The starting design is a nanobody that lies against a helical face of its target, a dynein light chain from Benincaseae.

Target sequence: MNLESRRTTNHPPPSIVKTESTDDRKPSSPSPLSKKIVIKSADMFTDMQKEAIDAAIAAFEKHSVEKDIAEQIKKEFDKNHGPTWHCIVGRNFGSYVTHETNHFVYFYLDQKAILLFKSG

Starting nanobody: EVQLVESGGGLVQPGGSLRLSCAASGGTIISFRVGWFRQAPGKEREFVAAIYVYWEDTAYADSVKGRFTISADNSKNTAYLQMNSLKPEDTAVYYCAKIRFRKVEDWGQGTLVTVSS

Predicted complex (target, then binder):
Amino acid sequence: MNLESRRTTNHPPPSIVKTESTDDRKPSSPSPLSKKIVIKSADMFTDMQKEAIDAAIAAFEKHSVEKDIAEQIKKEFDKNHGPTWHCIVGRNFGSYVTHETNHFVYFYLDQKAILLFKSG
Amino acid sequence: EVQLVESGGGLVQPGGSLRLSCAASGGTIISFRVGWFRQAPGKEREFVAAIYVYWEDTAYADSVKGRFTISADNSKNTAYLQMNSLKPEDTAVYYCAKIRFRKVEDWGQGTLVTVSS
Repeated sequence: MNLESRRTTNHPPPSIVKTESTDDRKPSSPSPLSKKIVIKSADMFTDMQKEAIDAAIAAFEKHSVEKDIAEQIKKEFDKNHGPTWHCIVGRNFGSYVTHETNHFVYFYLDQKAILLFKSG
Repeated sequence: EVQLVESGGGLVQPGGSLRLSCAASGGTIISFRVGWFRQAPGKEREFVAAIYVYWEDTAYADSVKGRFTISADNSKNTAYLQMNSLKPEDTAVYYCAKIRFRKVEDWGQGTLVTVSS
């Protein structure tokens, strides 16, 4: 996936726990319903990144259609942080966006990519 | 809507320990921040502790730091509050809460903790 942004930060939050750092072994022993989050790129405060991840987990539990998932995440962020947010959910997409400073996150939840940013 | 059920309350002597449980259904605890609040008779409900379960990121009220520990078990969809070195002023009904965007969205029914000699 090729993701470009004018204000992408390259400093992931220090609280991210890399599950693979202890061993290279596959995570077959943990709960099969575990969520695996990988933040690929962020220009966003750590608390807001955590809110975005929470919103994504909740949306995936409620919906199976990626468009409905993206809609729920975007609407929650518009409501709680003001408009205008944009959200894209999928497995393979290219993107090129401009975003407001401190209002961009791109992450994977399991095998799904979530792009969430504020512009407008 | 998430349903939260607290358990583990009871009568304990000063200096004693209790572990409260908050079992969640209708949603996974890794998708929200779990909080504990308490309300003593005649007082306002006050914050005790909270955890972002996925990140294991915790926060505590000053009055309980060092004595209380919040944790979670994702396989049981349950959060816990380990309360050590209990004091009479810890006597209250303890409520579990679902927190999103710094707002409580759902409350449990509460479990009574009485600390008395």

Numbering runs sequentially along each chain and follows no antibody scheme. In CDR1, T28, I30 and S31 rest against the target's I57, A58 and E61. CDR2 covers target K50, I53 and D54 and reaches I37 on a strand. CDR3 meets target D47, E51, E76, F77, N80 and H81. All structures and outcomes here are computed, not measured.

The first variant is F101K, at a CDR3 phenylalanine that packs against target E51, E76, F77, N80 and H81. In the model, it greatly decreases binding. No reliable pose emerges. Despite the nearby glutamates, a positive charge apparently cannot replace the ring's broad packing surface.

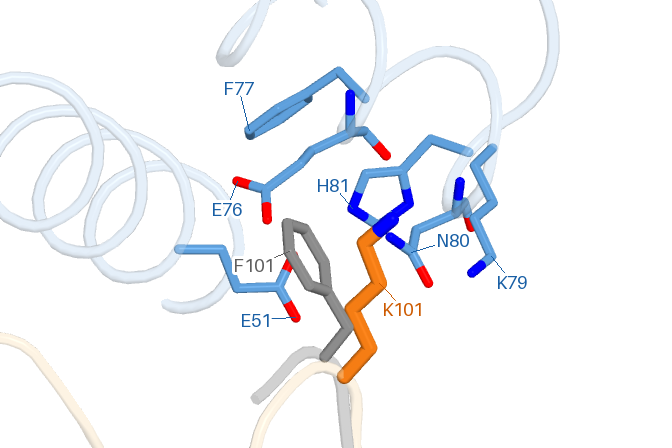
F101K near target E51, E76, F77, N80 and H81, with the old side chain gray, the new one orange and target residues blue. Dashes in these pictures mark polar contacts in a single prediction; the text goes by what most predictions agree on, which may be fewer bonds.

T28S and W55Y come together, replacing a threonine against target E61 and a tryptophan against K50 and I53. The predicted bottom line is much poorer binding. The complex cannot be placed with confidence. Both substitutions trim packing surface, but their effects cannot be separated.

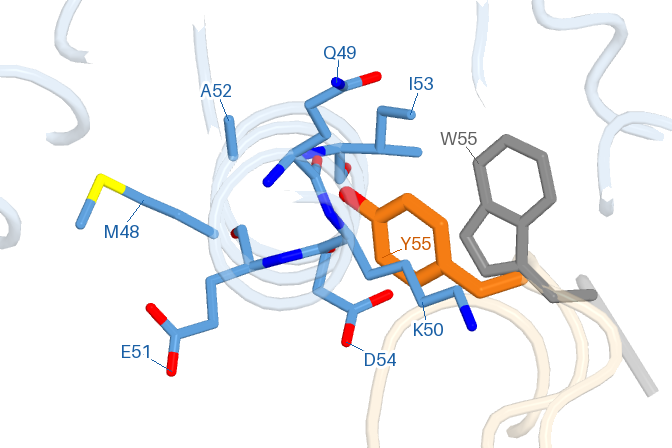
W55Y beside target K50, I53 and D54.

T28H changes only the threonine against target E61. Relative to the working design, it is expected to reduce binding. The pose is uncertain, so it is only a guess that a ring suits this spot less well than a compact side chain.

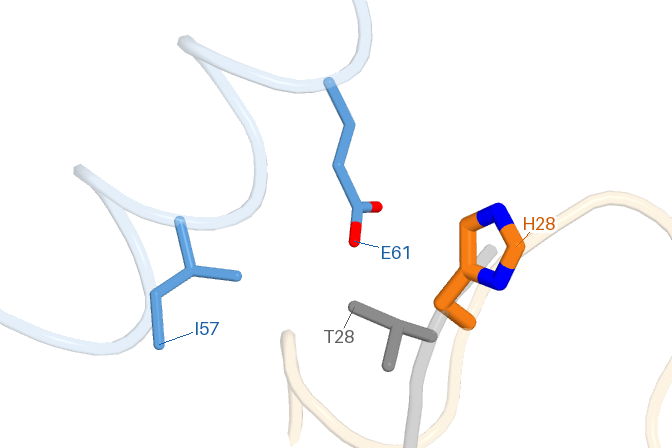
T28H with target I57 and E61.

R100L replaces the CDR3 arginine that forms a salt bridge with target E76. The modelled interface binds far worse. No dependable pose results, plausibly because leucine leaves an acidic patch without a countercharge.

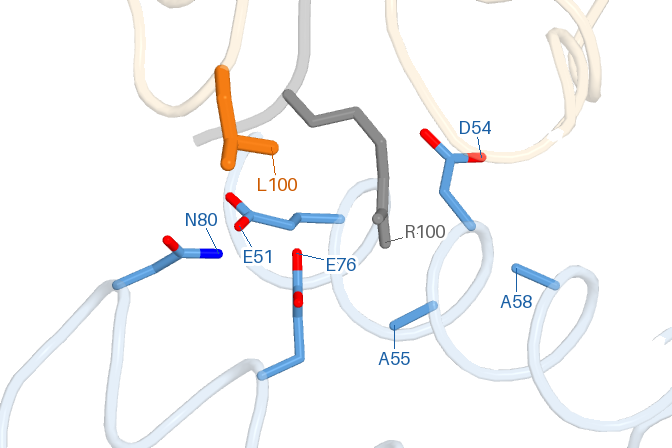
R100L among target E51, D54, E76 and N80.

Y54L alters the CDR2 tyrosine that packs on target I37. For this binder, it is predicted to help binding. Leucine keeps that contact, and an aliphatic side chain may fit the isoleucine more comfortably than a bulky phenol does. Y54L enters the working design.

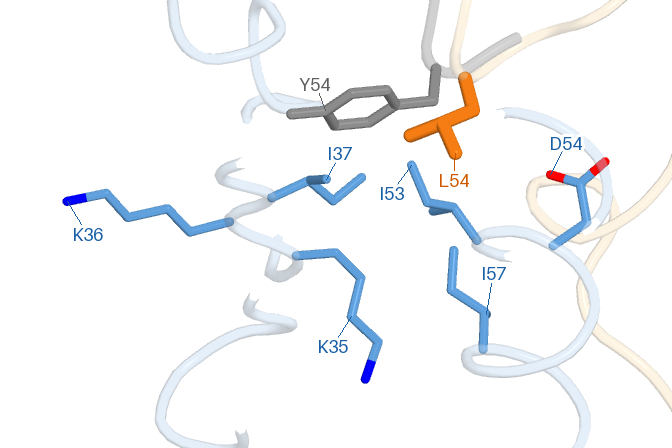
Y54L near target I37, I53 and I57.

W55E substitutes the tryptophan lying against target K50 and I53. According to the model, binding decreases sharply. No trustworthy pose is found. Glutamate could in principle pair with K50, but it probably gives up too much nonpolar surface and brings negative charge near target D54.

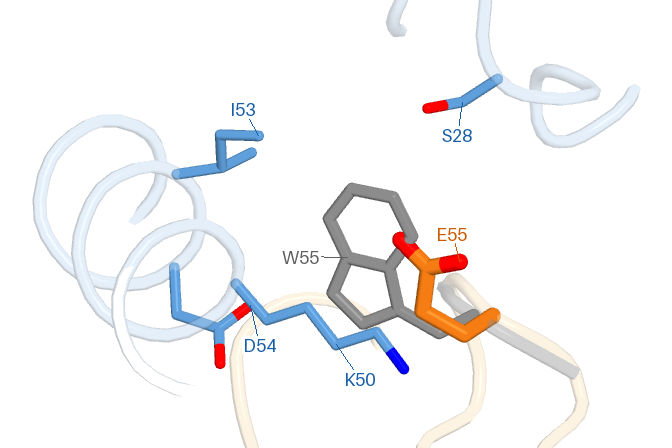
W55E beside target K50, I53 and D54.

L54V shortens the leucine now resting on target I37. The computed result is poorer binding. The pose shifts and valine only grazes I37 and I57, suggesting that hydrophobicity is not enough without reach.

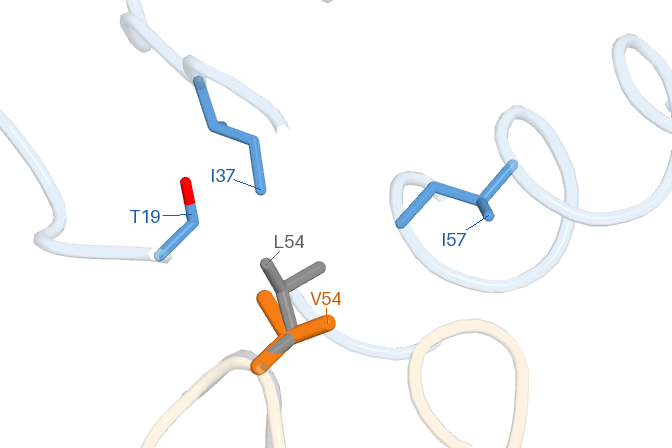
L54V with target T19, I37 and I57.

L54N puts an amide in place of the same leucine on target I37. Its predicted effect is to reduce binding. The pose shifts again, with asparagine only brushing target I16, I37 and I57, while binder I30 gains a contact with target L33. Asparagine is close to leucine in size, so its polarity is the likely mismatch among these isoleucines. L54 stays.

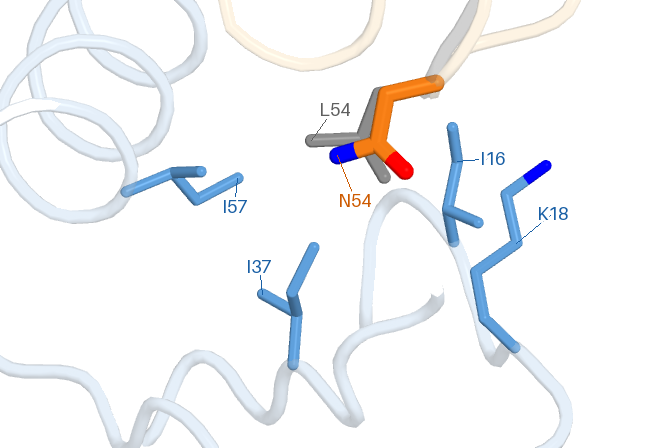
L54N with target I16, K18, I37 and I57.

F101L swaps the ring nestled among target E51, E76, F77, N80 and H81 for an aliphatic side chain. This variant is modelled to bind far worse. Its placement is unreliable. Nonpolar character alone seems insufficient where a flat ring lay against F77 and H81.

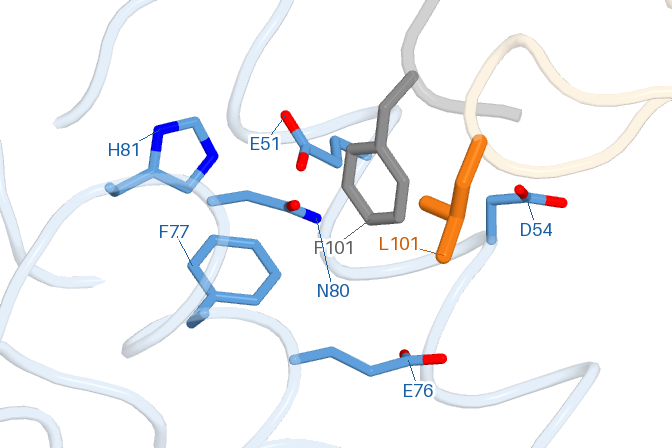
F101L among target E51, E76, F77, N80 and H81.

T28Y and R100H together change the contact with target E61 and the salt bridge to E76. The pair is predicted to hinder binding severely. The model settles on no convincing pose. Histidine is shorter than arginine and mostly neutral, and tyrosine adds bulk, but neither can be blamed individually.

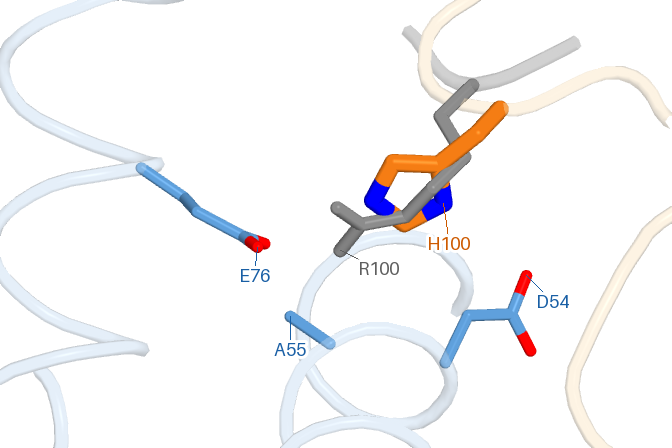
R100H near target D54, A55 and E76.

R100L is tried again, now alongside L54, replacing the arginine paired with target E76. In the model, binding decreases greatly. The pose is once more unresolved, so the salt bridge appears to matter in both backgrounds.

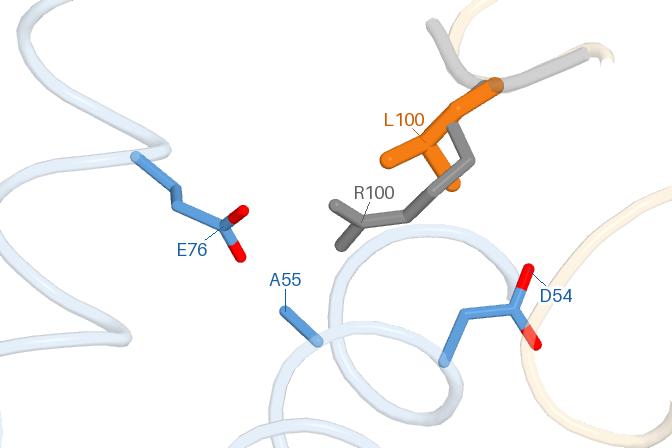
R100L beside target D54, A55 and E76.

Y52H changes a CDR2 tyrosine that packs on target K50 and D54 and, in the working design, hydrogen-bonds to D54. The predicted outcome is much improved binding. The pose shifts, and histidine keeps the hydrogen bond and packing with D54 while leaving K50. The smaller ring may let the loop seat better, though the contacts alone do not explain so large a gain. H52 joins L54 in the working design.

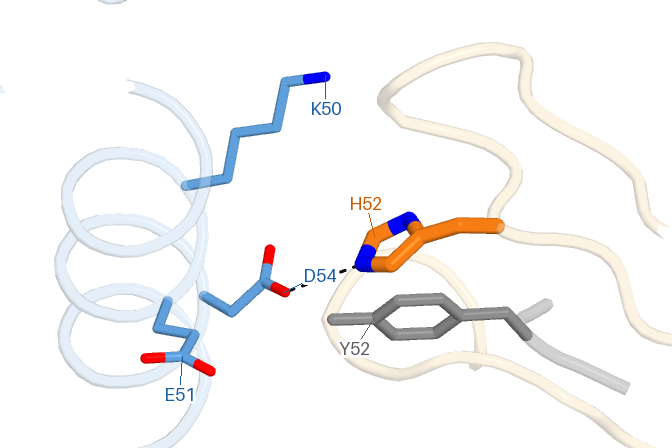
Y52H with target K50, E51 and D54.

G27H adds a side chain to a CDR1 glycine that just skims target E61. It is expected to do essentially nothing to binding. Histidine makes the same marginal contact, as might be expected at the rim of an interface. G27 is retained.

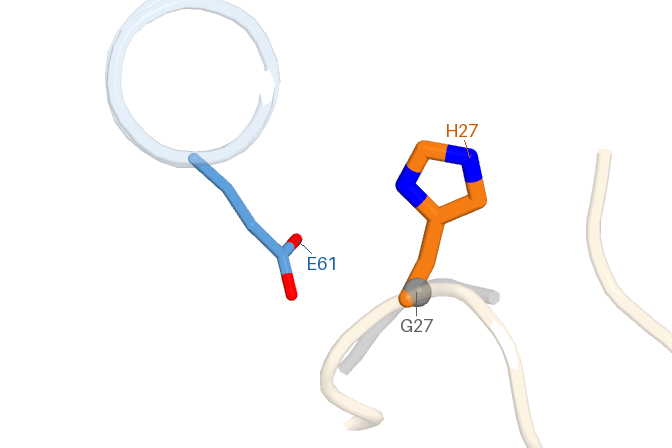
G27H near target E61.

F101S puts a small polar residue in place of the ring against target E51, E76, F77, N80 and H81. The computed interface binds worse. Serine hydrogen-bonds to E51 and packs on N80, but the other contacts go, as does the hydrogen bond from binder K103 to N80. The new polar contact seems to compensate only partly for the missing ring.

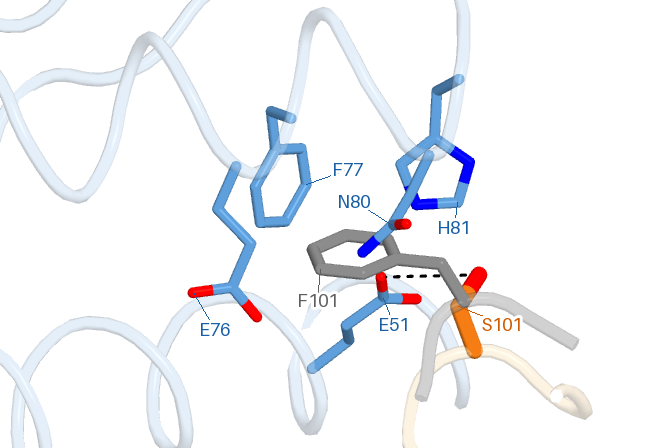
F101S among target E51, E76, F77, N80 and H81.

G27S and I30L arrive together, changing the glycine near target E61 and an isoleucine that currently packs on K35 and I57. The combination is predicted to help binding. S27 still only skims E61, while L30 trades the old contacts for L33 in a target loop. That leucine pairing is a plausible source of the gain, but neither substitution is tested alone. Both are carried forward.

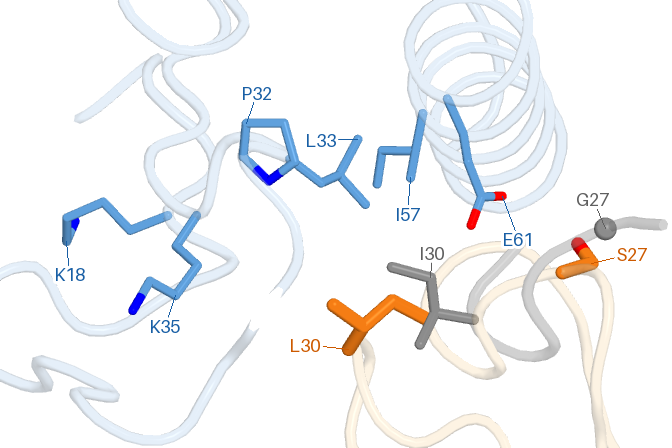
G27S and I30L with target L33, K35, I57 and E61.

F101G removes the side chain that fills the space between target E51, E76, F77, N80 and H81. The model shows a large decrease in binding. Glycine makes only faint contact with E51, and binder E105 ends up near the like-charged target E76. Lost packing and repulsion probably both contribute.

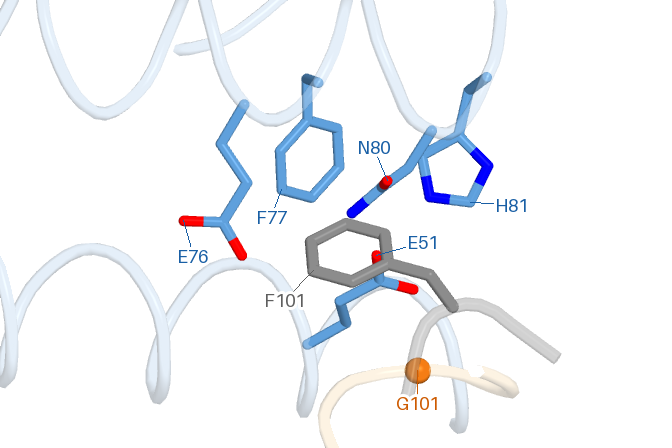
F101G among target E51, E76, F77, N80 and H81.

The best design overall carries G27S, I30L, Y52H and Y54L. It has a confidently modelled interface and is predicted to bind far better than the starting nanobody.

Final sequence: EVQLVESGGGLVQPGGSLRLSCAASGSTILSFRVGWFRQAPGKEREFVAAIHVLWEDTAYADSVKGRFTISADNSKNTAYLQMNSLKPEDTAVYYCAKIRFRKVEDWGQGTLVTVSS

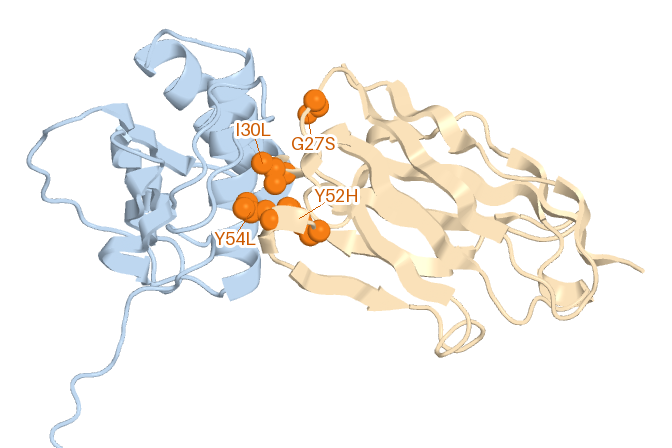
The final complex, with the target pale blue, the binder pale orange and the substituted side chains as orange spheres.

Against this target, the predictions favor a CDR3 with phenylalanine at binder position 101, its ring packed by target F77 and H81, and arginine at 100 to pair with target E76. In CDR2 they favor histidine at 52 hydrogen-bonding to target D54, leucine at 54 reaching I37, and tryptophan at 55 covering K50 and I53 while also hydrogen-bonding to D54. In CDR1 they favor keeping T28 against target E61 and, as a pair, S27 with L30, the latter resting on target L33.

Binder D57 and R102 form salt bridges with target K50 and D47, K103 hydrogen-bonds to N80, and S31 packs on I57 and A58, but none of these is varied, so their importance is untested. The predictions argue against giving up the ring at 101 or the charge at 100, and against an acid at 55, a short or polar residue at 54, or histidine at 28.